The target is NAD kinase (nadK) from Syntrophomonas wolfei subsp. wolfei: MKIILVNNRFKENTEKKAQEIAGQLSALNVEVIIDNGLDEPYAGTVDFIMVLGGDGTMLRAARRYGQRAIPVLGVNMGTVGFLSNIEINELAEYLPLILREEYSLEARMMLEVAVFQQQSLLTRVFCLNELLLRSNSPRMLSFALEISGQKLEPYRGDGLIVSTTTGSTAYSLSAGGPIADPQLDAFIVTPVASHIINKRPLVVSPEREISLHLLEEREAIIGIDGQIKMDFGAENRVLIKRAPHPLLMVNLKAKPFFTSIDRSLQRQ

The starting binder is an antibody Fv: VH: QVQLVESGGGVVQPGRSLRLSCTASGFTFSSTNVHWVRQAPGKGLEWVAAITYEGSNTYYAESVKGRFTISRDNSKNILFLQMDSLRLEDTAVYYCAKDRIYYSAAFYGMDVWGQGTLVTFSS VL: DIQMTQSPSSVSASVGDRVTITCRASQGIRSYLNWYQQKPGKAPKLLIYAAKFRQSGVPSRFSGSGSGSDFTLTISSLQPEDFATYYCQQSNNRPLTFGGGTKVEHK

The site is a set of target strands and their adjoining loops. Heavy CDR-H3 covers much of it: heavy I101 lies against target H213 and R237, heavy Y102 and Y103 meet the patch around target F116 and Q119, and heavy S104 and Y108 hydrogen-bond to target E146. Light CDR-L1 follows the target loop from K151 to P154, while light CDR-L2 reaches target S142, L215 and E216.

Numbering is sequential along each chain, with no antibody scheme applied. Binder residues are marked heavy or light, and unmarked ones belong to the target. All structures and outcomes here are computed predictions, and none has been checked by experiment.

The first variant, heavy T32->N, leaves predicted binding about where it was. Neither threonine nor asparagine at this CDR-H1 position keeps a steady contact with the target, so one small polar group replaces another with little at stake. Heavy A106 loses its packing against E146, at no evident cost. The starting design remains the running best.

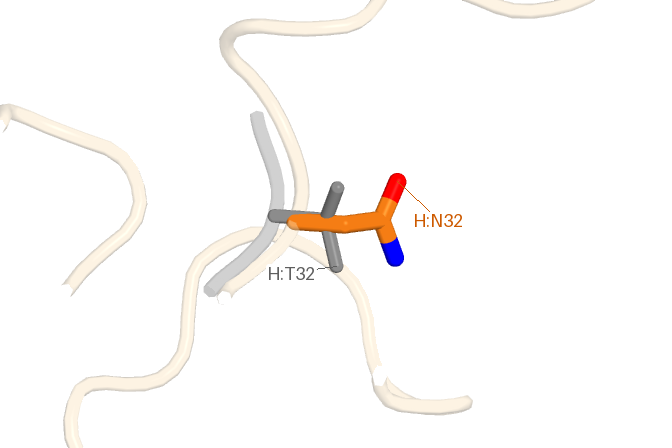
Heavy T32->N, with the old side chain gray and the new one orange; target residues are blue in the close-ups, but none is near enough to appear here. Dashes in these pictures mark polar contacts in a single prediction; some don't hold up in repeat predictions, and the text doesn't count them.

Making heavy I101->K and heavy Y102->H together gives a far poorer predicted binder. In the running best, the isoleucine rests on H213 and R237, while the tyrosine lies against Q118 and Q119, hydrogen-bonding to Q119 and, through its backbone, to R237. The variant cannot be placed on the target with confidence. A lysine beside R237 may bring charge repulsion, and histidine offers less surface than tyrosine, but the paired change cannot tell us how much each matters. Neither is kept.

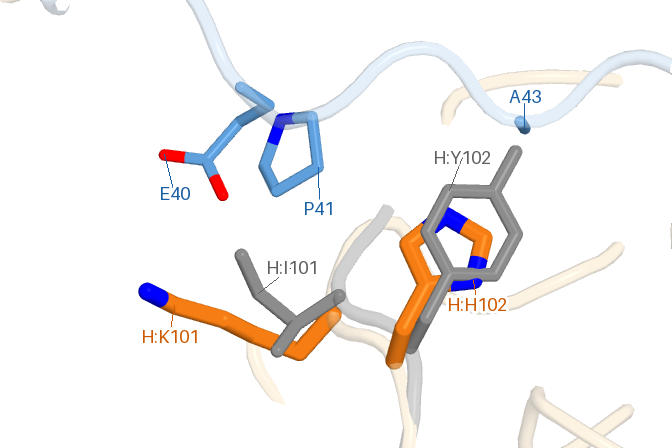
Heavy I101->K and heavy Y102->H, with the old binder overlaid on the new pose and target E40, P41 and A43 drawn.

With heavy A106->N, computed binding goes down sharply. This CDR-H3 alanine tucks against E146, G149 and K151, and with asparagine there is no reliable binding pose to inspect. A plausible reading is that the space suits a methyl group and cannot take a larger, polar amide. The alanine stays.

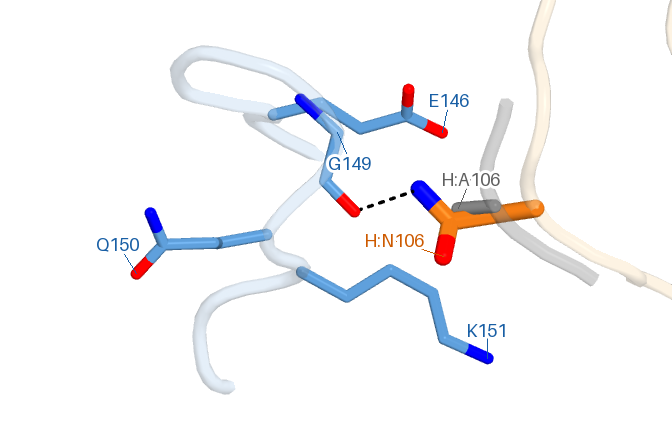
Heavy A106->N, shown with target E146, G149, Q150 and K151.

The predicted effect of heavy T32->F is positive. Where threonine has no lasting contact, the phenyl ring reaches Q119 and packs against it. Heavy Y102 also gains packing with F116 and hydrogen bonds to the backbones of Q118 and E235. Since asparagine here makes no difference, the gain probably comes from the ring's reach and flat face, which can cover a glutamine and may help seat the tyrosine. This variant becomes the running best.

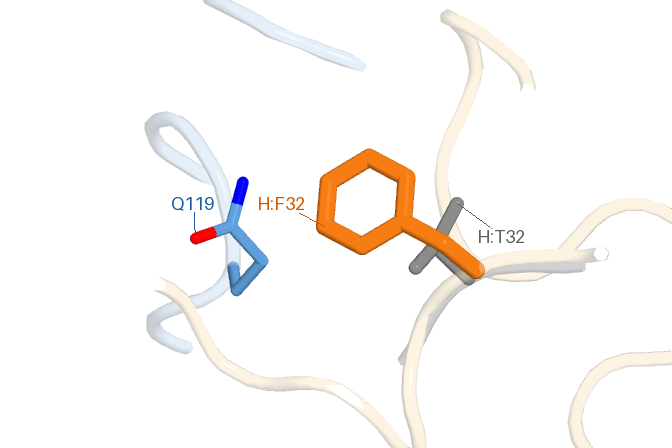
Heavy T32->F beside target Q119.

Light Y32->E scores about level with the new running best. The CDR-L1 tyrosine spreads over K151, L152 and P154 and hydrogen-bonds to the L152 backbone. Glutamate keeps only the K151 packing but adds a salt bridge to that lysine, and a close approach of like charges between light K52 and R156 disappears. The electrostatic gains may roughly pay for the lost ring contacts. The mutation is not carried forward.

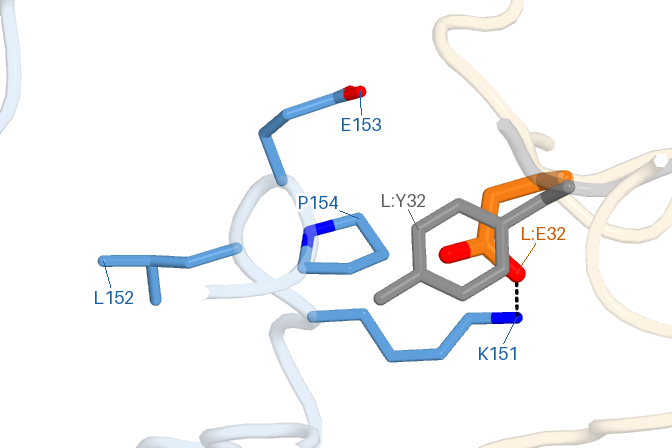
Light Y32->E with target K151, L152, E153 and P154.

Predicted affinity rises with heavy A105->H. Alanine and histidine at this CDR-H3 position both hydrogen-bond to E146 through the main chain, and the imidazole picks up no steady partner of its own, so the contacts do not explain the gain. The histidine joins heavy F32 in the running best.

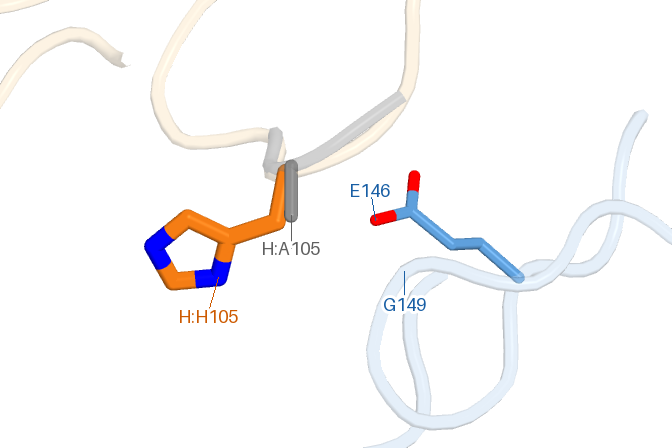
Heavy A105->H near target E146 and G149.

Light S31->H has a strongly negative predicted effect. In the running best, this CDR-L1 serine hydrogen-bonds to E153 through both its hydroxyl and its backbone, and it sits against P154. The histidine variant's position on the target is uncertain. An imidazole is probably too bulky to reproduce such a close polar fit, and the serine is retained.

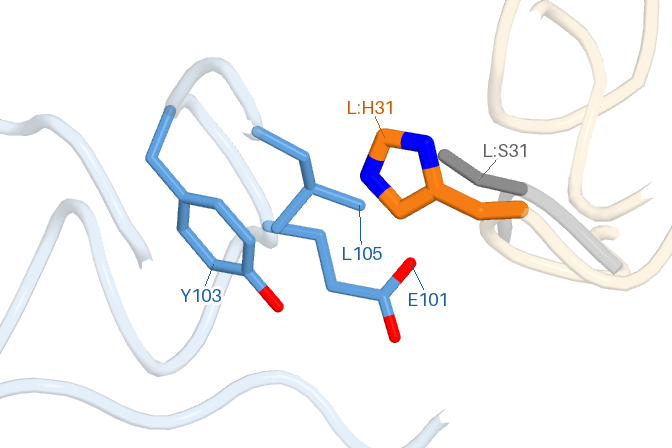
Light S31->H, with the old binder superposed on the new pose and target E101, Y103 and L105 drawn.

Heavy A106->M scores far below the running best. The alanine, which at this stage packs against K151, gives way to a long, flexible side chain, and no convincing complex results. Polar asparagine and nonpolar methionine both fare badly here, which points to size more than polarity as the limit. The running best keeps its alanine.

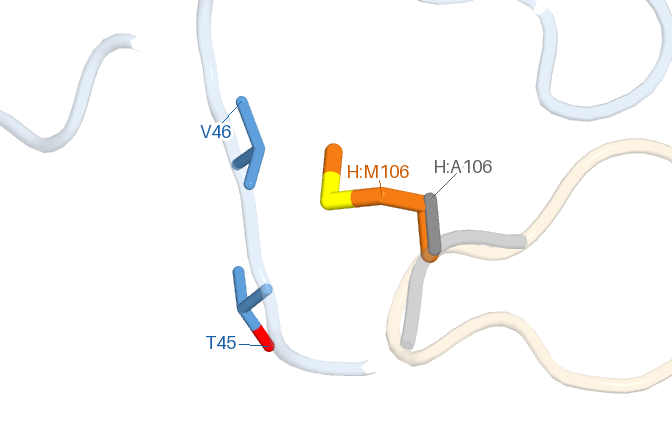
Heavy A106->M, with the old binder laid over the new pose and target T45 and V46 drawn.

With light Y32->Q, predicted affinity falls steeply. The tyrosine supplies packing along K151, L152 and P154 and a hydrogen bond to the L152 backbone, and without a dependable pose we cannot say what glutamine touches. The comparison with glutamate is useful, although that variant lacks heavy H105. Both give up the ring, but neutral glutamine cannot form a salt bridge with K151, so it may have nothing to offset the loss. The mutation is set aside.

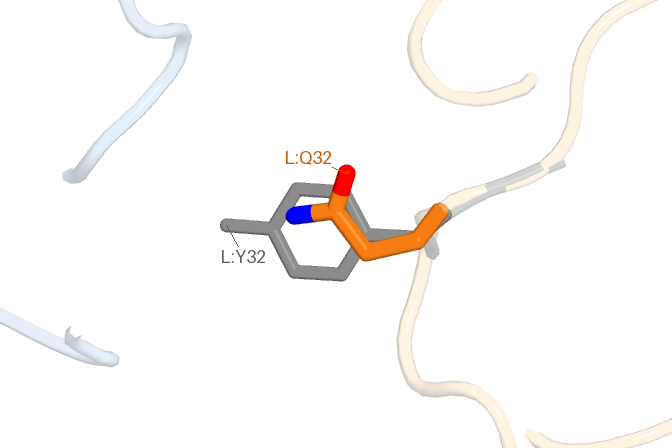
Light Y32->Q, with the old binder overlaid on the new pose and no target residue near enough to draw.

Heavy I101->T makes a much poorer predicted binder. The isoleucine's contact with H213 and R237 has no clear counterpart, because the variant does not settle into a trustworthy pose. Threonine keeps the beta branch but is shorter and more polar, which suggests that the histidine ring and the arginine's aliphatic stem need a larger hydrocarbon partner. That fits the earlier lysine-containing pair, though it does not clear heavy Y102->H of a share in that loss. Isoleucine stays.

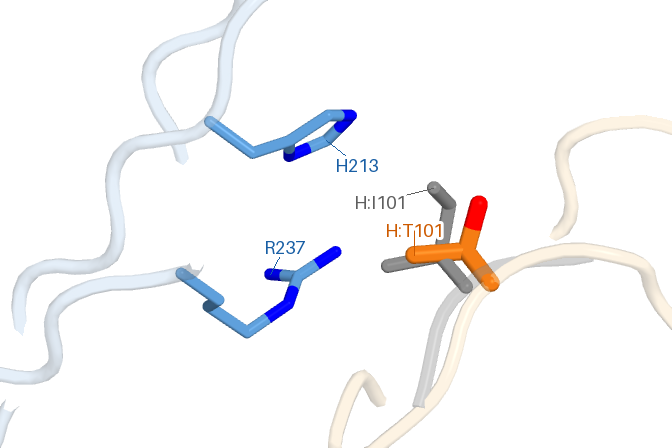
Heavy I101->T with target H213 and R237.

Computed binding goes up with light Y32->W. Tryptophan does what tyrosine did, lying along K151, L152 and P154 and hydrogen-bonding to the L152 backbone, for which its ring NH is a suitable donor. Nearby, heavy A106 regains packing against E146, and light R30 against L152. The broader indole probably covers the loop more fully while preserving the polar contact. It is carried into the running best alongside heavy F32 and heavy H105.

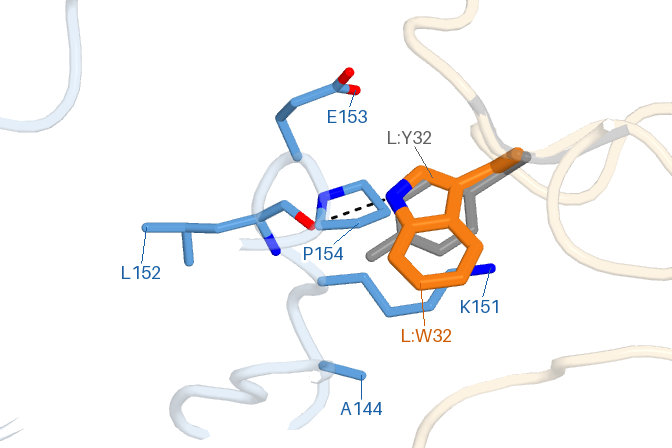
Light Y32->W among target A144, K151, L152, E153 and P154.

For heavy Y103->Q, the predicted effect is negative. The CDR-H3 tyrosine contacts F116 and Q119, hydrogen-bonds to the Q119 backbone, and uses its own backbone to bond with R237. Glutamine holds on to F116 and R237 but loses Q119. Heavy Y102 gains a hydrogen bond to the F116 backbone, yet heavy A106 comes away from E146 and G149, and light R30 from L152. Removing the ring seems to loosen the fit beyond its own patch, and the running best is unchanged.

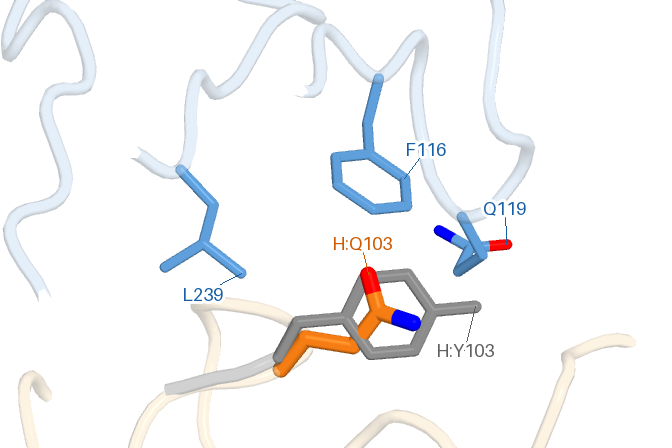
Heavy Y103->Q with target F116, Q119 and L239.

Heavy Y103->F is roughly neutral for predicted affinity. Phenylalanine preserves the packing against F116 and Q119 and the main-chain bond to R237, while lacking the hydroxyl that bonds to the Q119 backbone. Heavy Y102 also loses its bond to the Q118 backbone, and heavy A106 its contact with G149, without an evident penalty. Read beside the glutamine result, this suggests that the ring matters more than the hydroxyl. The running best keeps tyrosine.

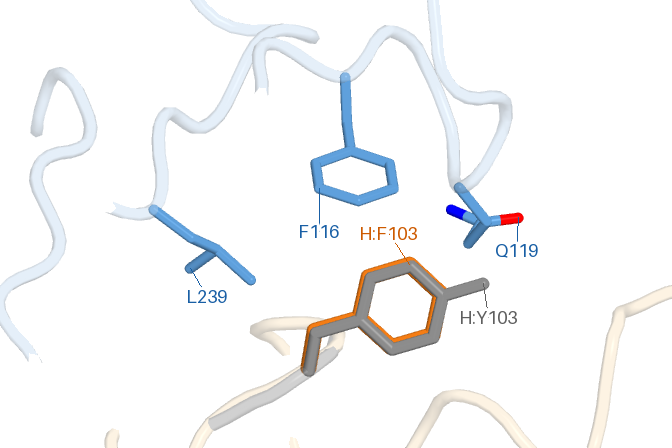
Heavy Y103->F beside target F116, Q119 and L239.

Light F53->V scores below the running best. The CDR-L2 phenylalanine spans S142, L215 and E216, whereas the shorter valine misses S142. Other contacts shift too: light A50 now touches L215, light K52 packs against R156, and heavy T28 hydrogen-bonds to Q119. Meanwhile heavy Y103 loses its backbone bond to R237, and heavy A106 its packing with E146 and G149. The smaller side chain may let the Fv resettle at the expense of CDR-H3, and it is not kept.

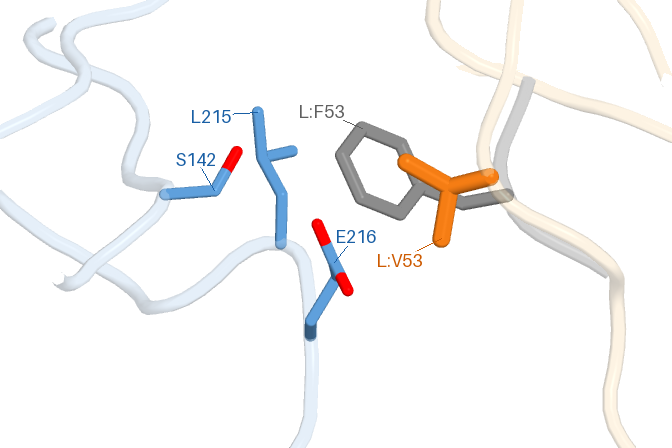
Light F53->V with target S142, L215 and E216.

The best design overall carries heavy T32->F, heavy A105->H and light Y32->W. It is a far better predicted binder than the start, and its interface is modelled with confidence.

Its sequence is: VH: QVQLVESGGGVVQPGRSLRLSCTASGFTFSSFNVHWVRQAPGKGLEWVAAITYEGSNTYYAESVKGRFTISRDNSKNILFLQMDSLRLEDTAVYYCAKDRIYYSHAFYGMDVWGQGTLVTFSS VL: DIQMTQSPSSVSASVGDRVTITCRASQGIRSWLNWYQQKPGKAPKLLIYAAKFRQSGVPSRFSGSGSGSDFTLTISSLQPEDFATYYCQQSNNRPLTFGGGTKVEHK

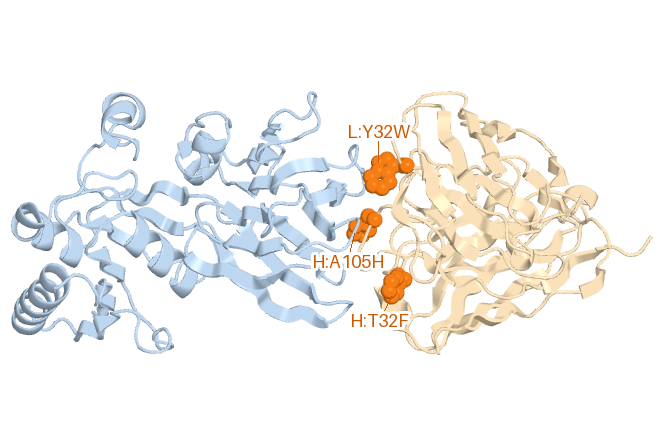
The whole final complex, with the target pale blue, the binder pale orange, and the side chains from heavy T32->F, heavy A105->H and light Y32->W as orange spheres.

For this target, the predictions favor broad aromatic contacts, with small residues where the chains seem to fit tightly. The patch around F116, Q118 and Q119 takes rings: phenylalanine at heavy 32, and tyrosine or phenylalanine at heavy 103. Heavy Y102 is also closely engaged there, although it is never varied alone. H213 and R237 favor a hydrophobic partner such as heavy I101. Around E146, heavy S104 and Y108 supply hydrogen bonds whose importance is untested, and histidine is preferred to alanine at heavy 105 for reasons that remain unclear.

The loop from K151 to P154 is best served by a large aromatic hydrogen-bond donor at light 32, with tryptophan ahead of tyrosine; glutamate paired with K151 only matches tyrosine. At light 53, phenylalanine suits the S142, L215 and E216 surface better than valine. The predictions argue against enlarging heavy A106 or light S31, putting a polar residue at heavy 101, or trading the ring at light 32 or heavy 103 for a neutral amide.